The target was a probable glutaredoxin from Megamimivirinae: MSYYMSPIVQKITGADPGTFVLFYVPECPYCQRALSTLRERNLPFKGYNINNISGNMPRLLQVLTTYSNLTGFNPYHTTKPIIFINGKFIGGMDDLAKYLDVQFTQ

The starting binder was a nanobody, numbered sequentially along its chain: QLQLVESGGGLVQAGGSMRLSCAASGFTGGAAYGWHRQAPGKQRELVAKILIVLPTYDDSVKGRFTISRDNTKNTVYLQMNSLKVEDTAVYYCAARVYSGGTWSQYWGQGTQVTVSS

All structures and outcomes here were computed rather than measured, so experiments might disagree.

## Design 1: Leu54Ser and Trp103Val

Together, Leu54Ser and Trp103Val seemed to hurt predicted binding badly. In the starting binder, Leu54 rested against target Arg41 and Leu43, and Trp103 against target Tyr99 and Val102. The variant could not be placed reliably on the target, so neither replacement could be blamed alone. The start remained the incumbent, the best design so far.

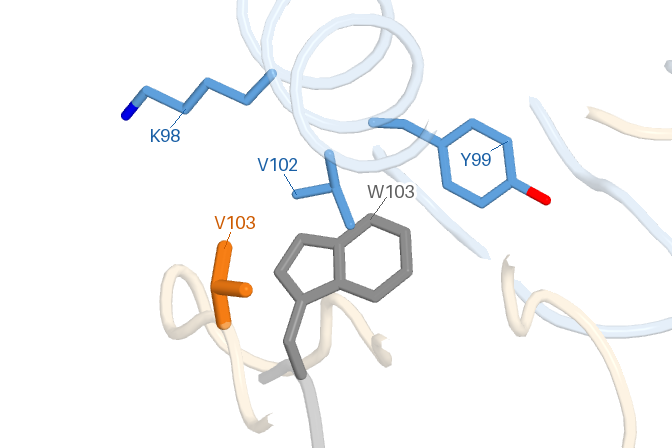
Trp103Val near target Lys98, Tyr99 and Val102, with the old side chain gray, the new one orange and target residues blue. Dashes in these pictures mark polar contacts in a single prediction; only those that persist from model to model count as bonds in the text.

## Design 2: Ala31Asp

In this binder, Ala31Asp boosted predicted binding and was carried forward. Ala31, in CDR1, had no lasting partner, whereas aspartate lay against target Tyr99 and hydrogen-bonded to it. A carboxylate suits a tyrosine hydroxyl, which probably outweighed losing the bond from the binder's Gly30 backbone to that tyrosine.

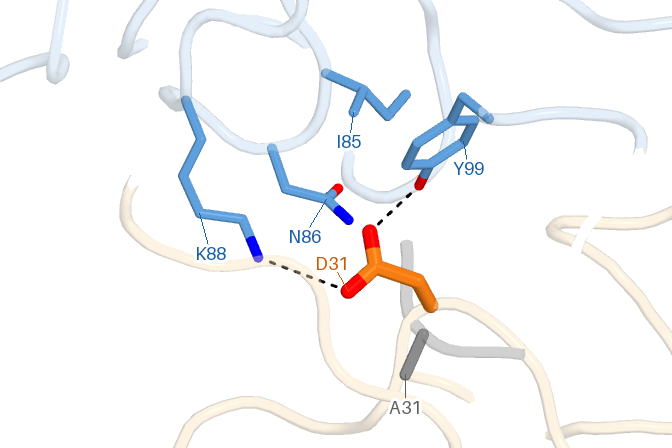
Ala31Asp near target Ile85, Asn86, Lys88 and Tyr99.

## Design 3: Arg96Val

Arg96Val was a predicted regression from the incumbent. Valine kept this CDR3 position's contacts with target Val102 and Phe104 but lost arginine's hydrogen bond to the target Gln103 backbone. Either that loss or valine's short reach may have been responsible.

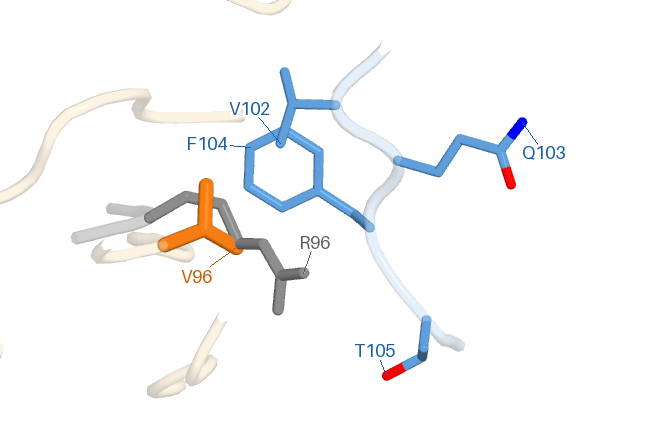
Arg96Val beside target Val102, Gln103, Phe104 and Thr105.

## Design 4: Asp31Glu

The Asp31Glu variant was expected to bind more weakly than the incumbent. Glutamate lost hold of target Tyr99, although binder Gly30 regained its bond there and binder Tyr98 gained one to target Asp95. With charge unchanged, the extra methylene probably misplaced the carboxylate.

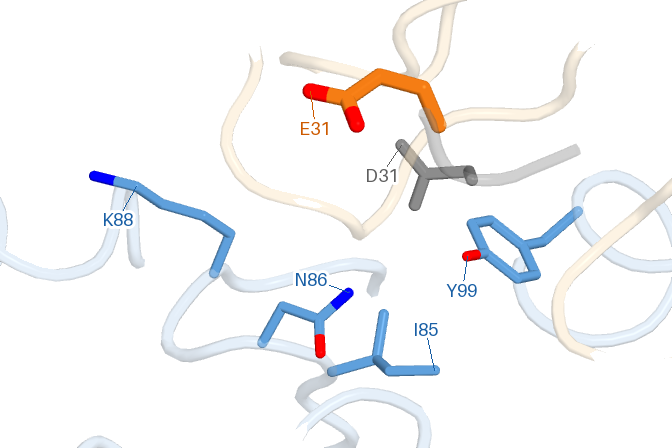
Asp31Glu near target Asn86, Lys88 and Tyr99.

## Design 5: Trp103Leu

Against the target, Trp103Leu performed far worse than the incumbent in the predictions. The CDR3 tryptophan had covered target Tyr99 and Val102, while leucine held neither. Hydrophobicity apparently was not enough without the breadth of the indole ring.

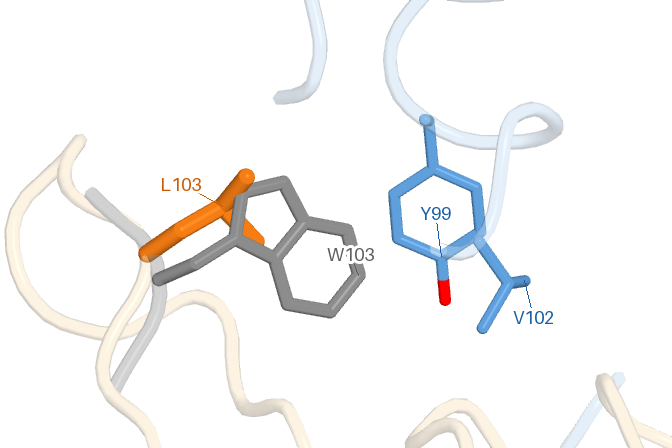
Trp103Leu beside target Tyr99 and Val102.

## Design 6: Gln105Asp

Gln105Asp, in CDR3, seemed to hurt modelled binding. Both residues touched target Phe104 and bonded to the target Thr105 backbone. Aspartate exchanged packing against that threonine for another hydrogen bond to it, and binder Trp107 also bonded to its backbone. The added bonds perhaps failed to repay the lost packing and the cost of desolvating a charge.

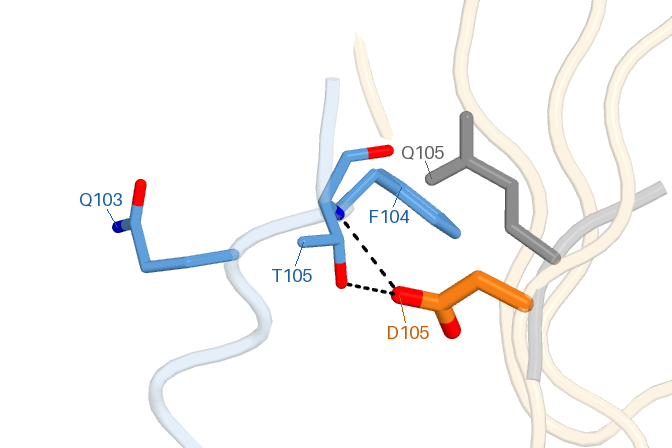
Gln105Asp beside target Gln103, Phe104 and Thr105.

## Design 7: Leu51Met

Leu51Met sharply reduced predicted binding. Leucine, in CDR2, sat against target Leu100 and Val102, and methionine kept both while adding target Tyr99. The contacts did not explain the drop, though ordering a more flexible chain can be costly.

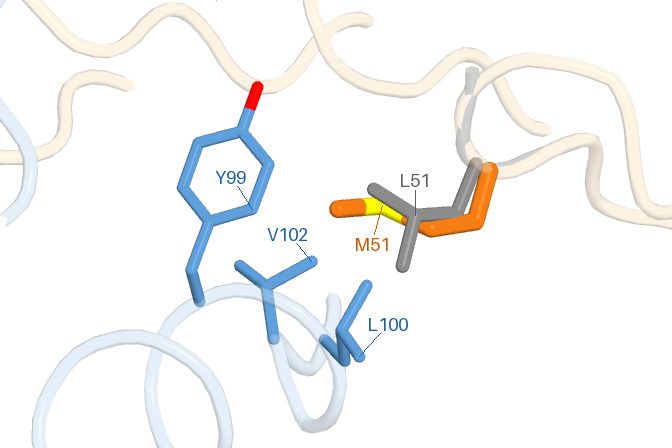
Leu51Met beside target Tyr99, Leu100 and Val102.

## Design 8: Tyr33Phe

Tyr33Phe was a computed step back from the incumbent. Either ring at this CDR1 position only grazed target Phe104. However, binder Asp31 lost its hold on target Tyr99, while binder Thr28 and Gly30 bonded to target Asn86 and Tyr99, respectively. Removing the hydroxyl may have shifted the loop.

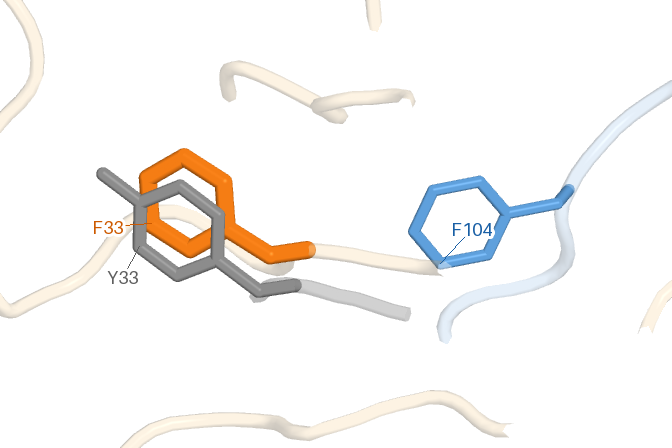
Tyr33Phe near target Phe104.

## Design 9: Leu51Tyr

The Leu51Tyr variant was expected to bind much more weakly than the incumbent. Tyrosine kept leucine's partners, reached target Tyr99 and bonded to the backbones of target Tyr99 and Leu100. Binder Tyr98 also met target Lys98, but binder Lys49 lost its bond to the target Val102 backbone. As with methionine, leucine's shape seemed to matter more than extra contacts.

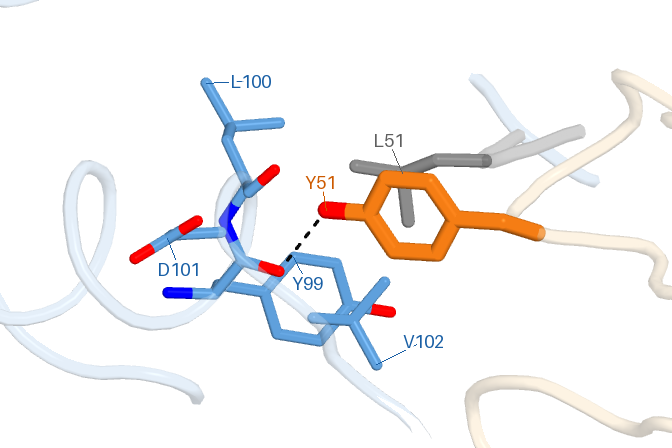
Leu51Tyr beside target Tyr99, Leu100, Asp101 and Val102.

## Design 10: Ile52Leu

Ile52Leu performed on par with the incumbent in the predictions and was not kept. Both isomers touched target Ile85 and Tyr99 from CDR2, with leucine trading target Gly18 for Phe20. This largely nonpolar patch apparently accepted either branching pattern.

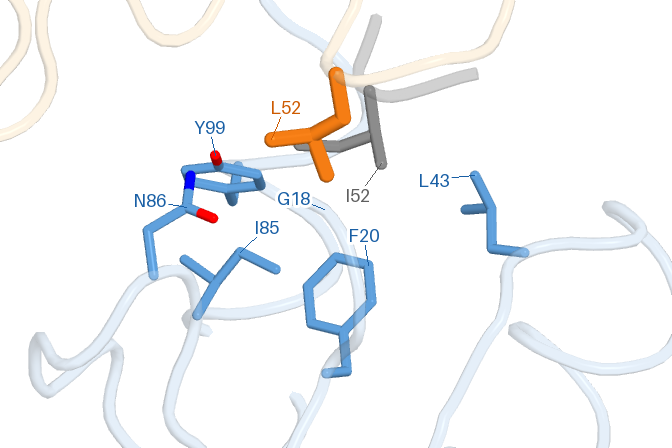
Ile52Leu among target Gly18, Phe20, Ile85 and Tyr99.

## Design 11: Asp31Ser and Gly34Arg

Asp31Ser with Gly34Arg seemed to hurt predicted binding severely, and no dependable bound arrangement emerged. The pair removed the aspartate that bonded to target Tyr99 and put a large, charged residue where glycine had skimmed target Phe104. Either CDR1 replacement could have done the damage.

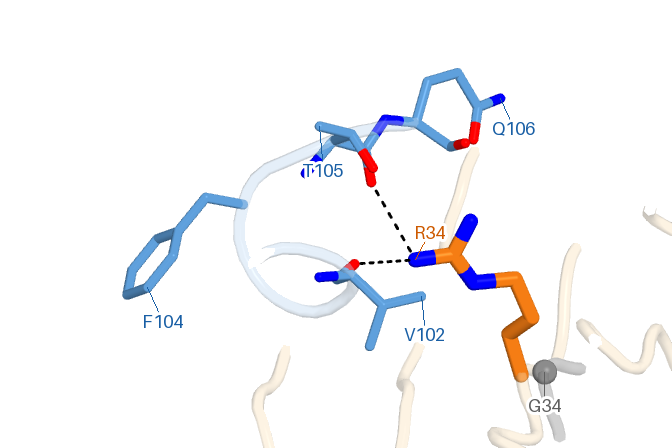
Gly34Arg near target Val102, Phe104, Thr105 and Gln106.

## Design 12: Gly29Phe

Gly29Phe boosted modelled binding and joined Asp31 in the incumbent. Glycine had made no persistent contact, whereas the new CDR1 ring lay against target loop residues Pro17, Gly18 and Asn86. Aromatic rings fit well against proline and exposed backbone, which plausibly outweighed binder Leu51 losing touch with target Val102.

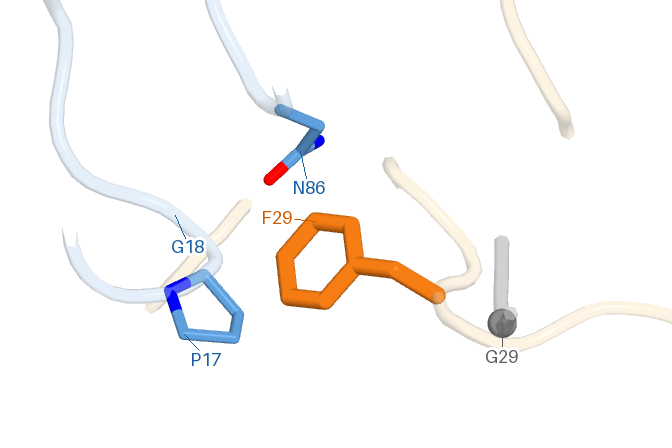
Gly29Phe beside target Pro17, Gly18 and Asn86.

## Design 13: Arg96Phe

Arg96Phe was a large predicted regression from the new incumbent. The ring still met target Val102 and Phe104 but could not bond to target Gln103. Binder Ala94 and Gln105 also lost contact with target Phe104, and binder Arg44 lost its bond to target Gln106. The rigid ring may have displaced the target's tail.

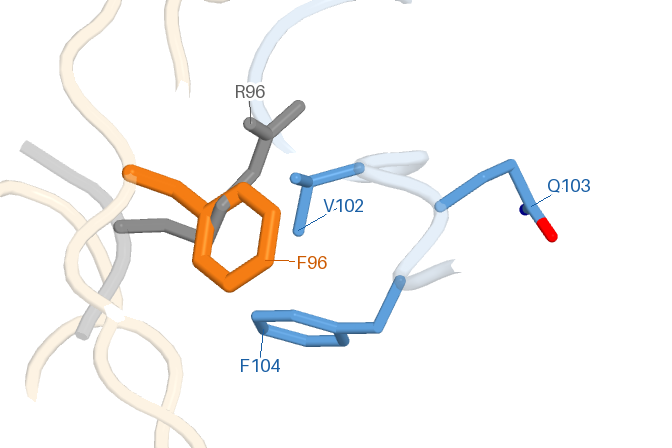
Arg96Phe beside target Val102, Gln103 and Phe104.

## Design 14: Tyr33Arg

The Tyr33Arg variant was expected to show weaker binding than the incumbent. Arginine, like tyrosine, merely brushed target Phe104. Binder Ala32 gained contact with that ring, while binder Arg44 lost its bond to target Gln106, again suggesting that position 33 acted indirectly.

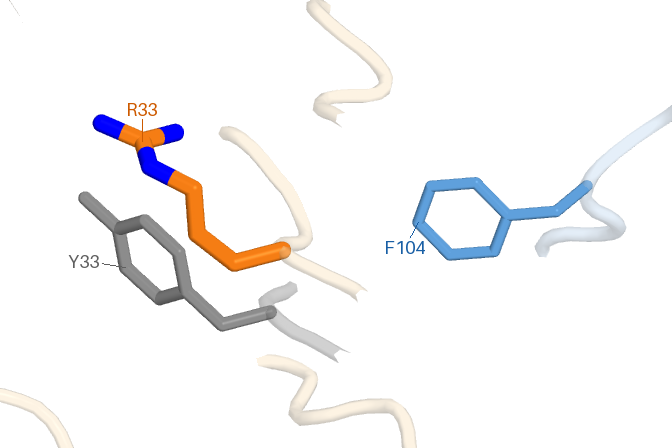
Tyr33Arg near target Phe104.

## Design 15: Phe29Tyr and Arg96Met

The variant with Phe29Tyr and Arg96Met was computed to perform worse than the incumbent. Tyrosine lost phenylalanine's contacts with target Pro17, Gly18 and Asn86. Methionine stayed against target Val102 and Phe104 without the bond to target Gln103. Binder Leu51 gained contact with target Tyr99 and Val102, but either loss could have outweighed this.

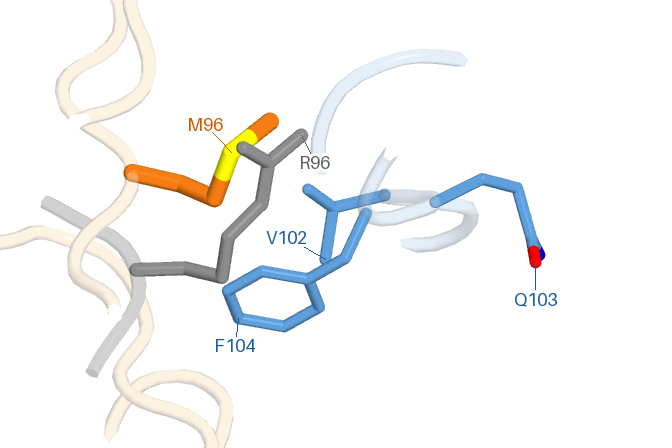
Arg96Met beside target Val102, Gln103 and Phe104.

## Design 16: Val53Trp

Val53Trp did not appreciably alter predicted binding, so valine stayed. It had lightly touched target Asn42, Leu43 and Pro44, while tryptophan settled against the proline. This CDR2 position was probably too peripheral for added bulk to matter.

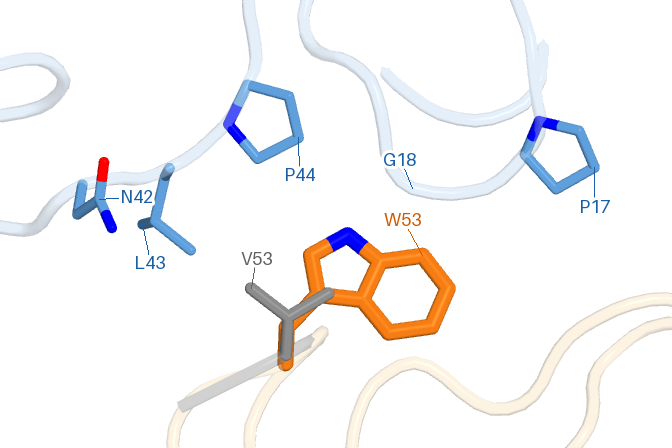
Val53Trp near target Asn42, Leu43 and Pro44.

## Design 17: Gly30Val and Arg96Leu

Gly30Val with Arg96Leu was a predicted improvement on the incumbent, and both were carried forward. Leucine kept the contacts with target Val102 and Phe104, although the bond to target Gln103 disappeared, as did one from the binder's Arg44 backbone to target Gln106. Position 30 had no stable target partner before or after.

Leucine may have fitted this nonpolar surface better than shorter valine or bulkier phenylalanine had, or Val30 may have stiffened CDR1. Neither replacement was tried alone, so the credit could not be divided.

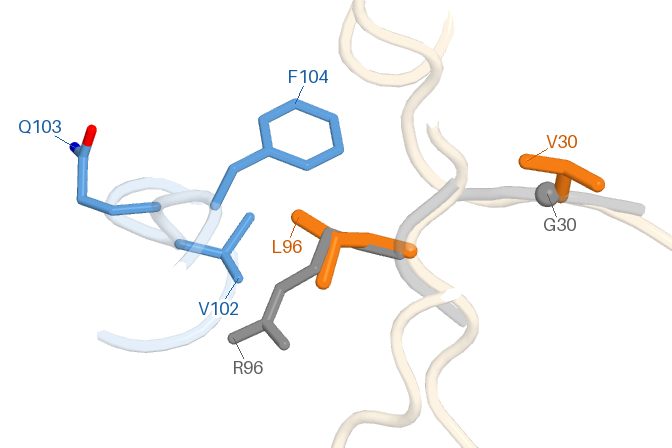
Arg96Leu and Gly30Val, with target Val102, Gln103 and Phe104.

## Design 18: Asp31Leu

The Asp31Leu variant was expected to bind far more weakly than the incumbent. Leucine still touched target Tyr99 but could not hydrogen-bond to it, and binder Lys49 lost its bond to the target Val102 backbone. Since the two side chains have similar shapes, aspartate's polarity was probably what mattered.

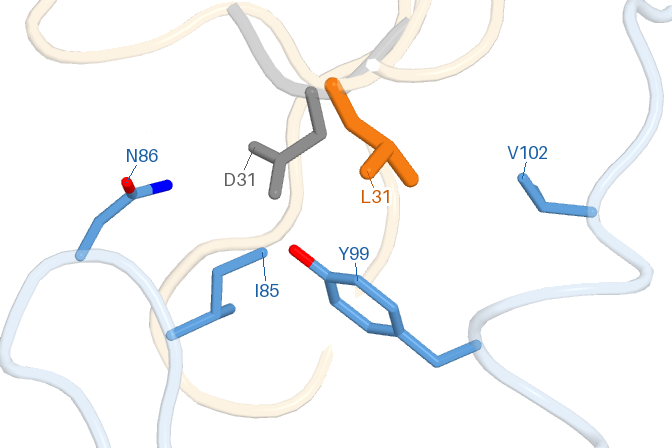
Asp31Leu near target Ile85, Asn86, Tyr99 and Val102.

## Design 19: Tyr98Phe

Against the target, Tyr98Phe performed about as well as the incumbent in the predictions and was not adopted. Both CDR3 rings rested on target Ile90 and Tyr99, and binder Leu54 gained contact with target Leu43. The hydroxyl appeared dispensable.

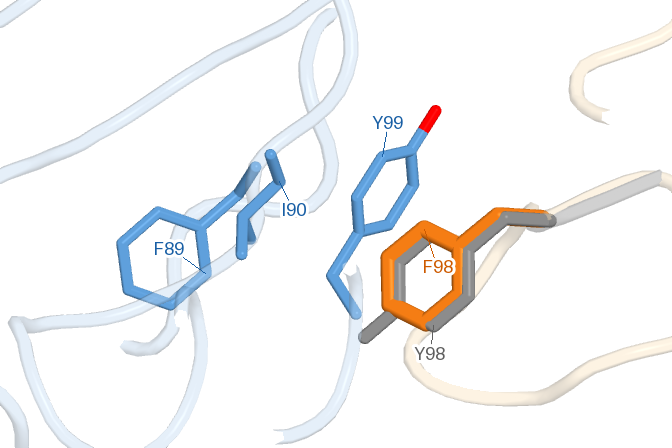
Tyr98Phe beside target Phe89, Ile90 and Tyr99.

## The final design and the target's preferences

Design 17 was the best overall, carrying Gly29Phe, Gly30Val, Ala31Asp and Arg96Leu, and was predicted to bind far better than the start: QLQLVESGGGLVQAGGSMRLSCAASGFTFVDAYGWHRQAPGKQRELVAKILIVLPTYDDSVKGRFTISRDNTKNTVYLQMNSLKVEDTAVYYCAALVYSGGTWSQYWGQGTQVTVSS

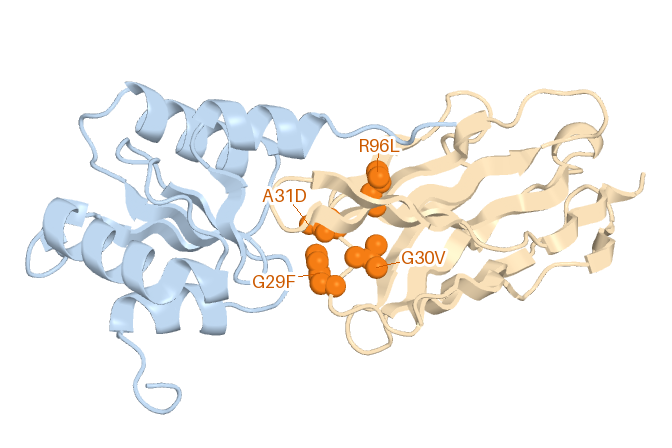
The final complex, with the target pale blue, the binder pale orange and side chains that differ from the start as orange spheres.

The predictions favored a binder that surrounded the target's helical Tyr99 and the following tail, especially Val102 and Phe104. Around the tyrosine, they preferred a short carboxylate at binder position 31, leucine at 51 and a broad tryptophan at 103, with either tyrosine or phenylalanine at 98. Along the tail, they favored neutral glutamine at 105 and leucine at 96, the latter tested only with Val30. Binder His36, Leu46, Lys49 and Ala94 completed the seat for target Phe104, and Lys49 also bonded to the target Val102 backbone.

Nearby, the predictions favored phenylalanine at binder position 29 against target Pro17 and Gly18, accepted isoleucine or leucine at 52, and were indifferent to extra bulk at 53. They argued against shrinking binder Trp103, replacing Leu51 or Tyr33, lengthening Asp31 or making it nonpolar, and placing valine or phenylalanine at 96 or aspartate at 105, even where the replacement added contacts.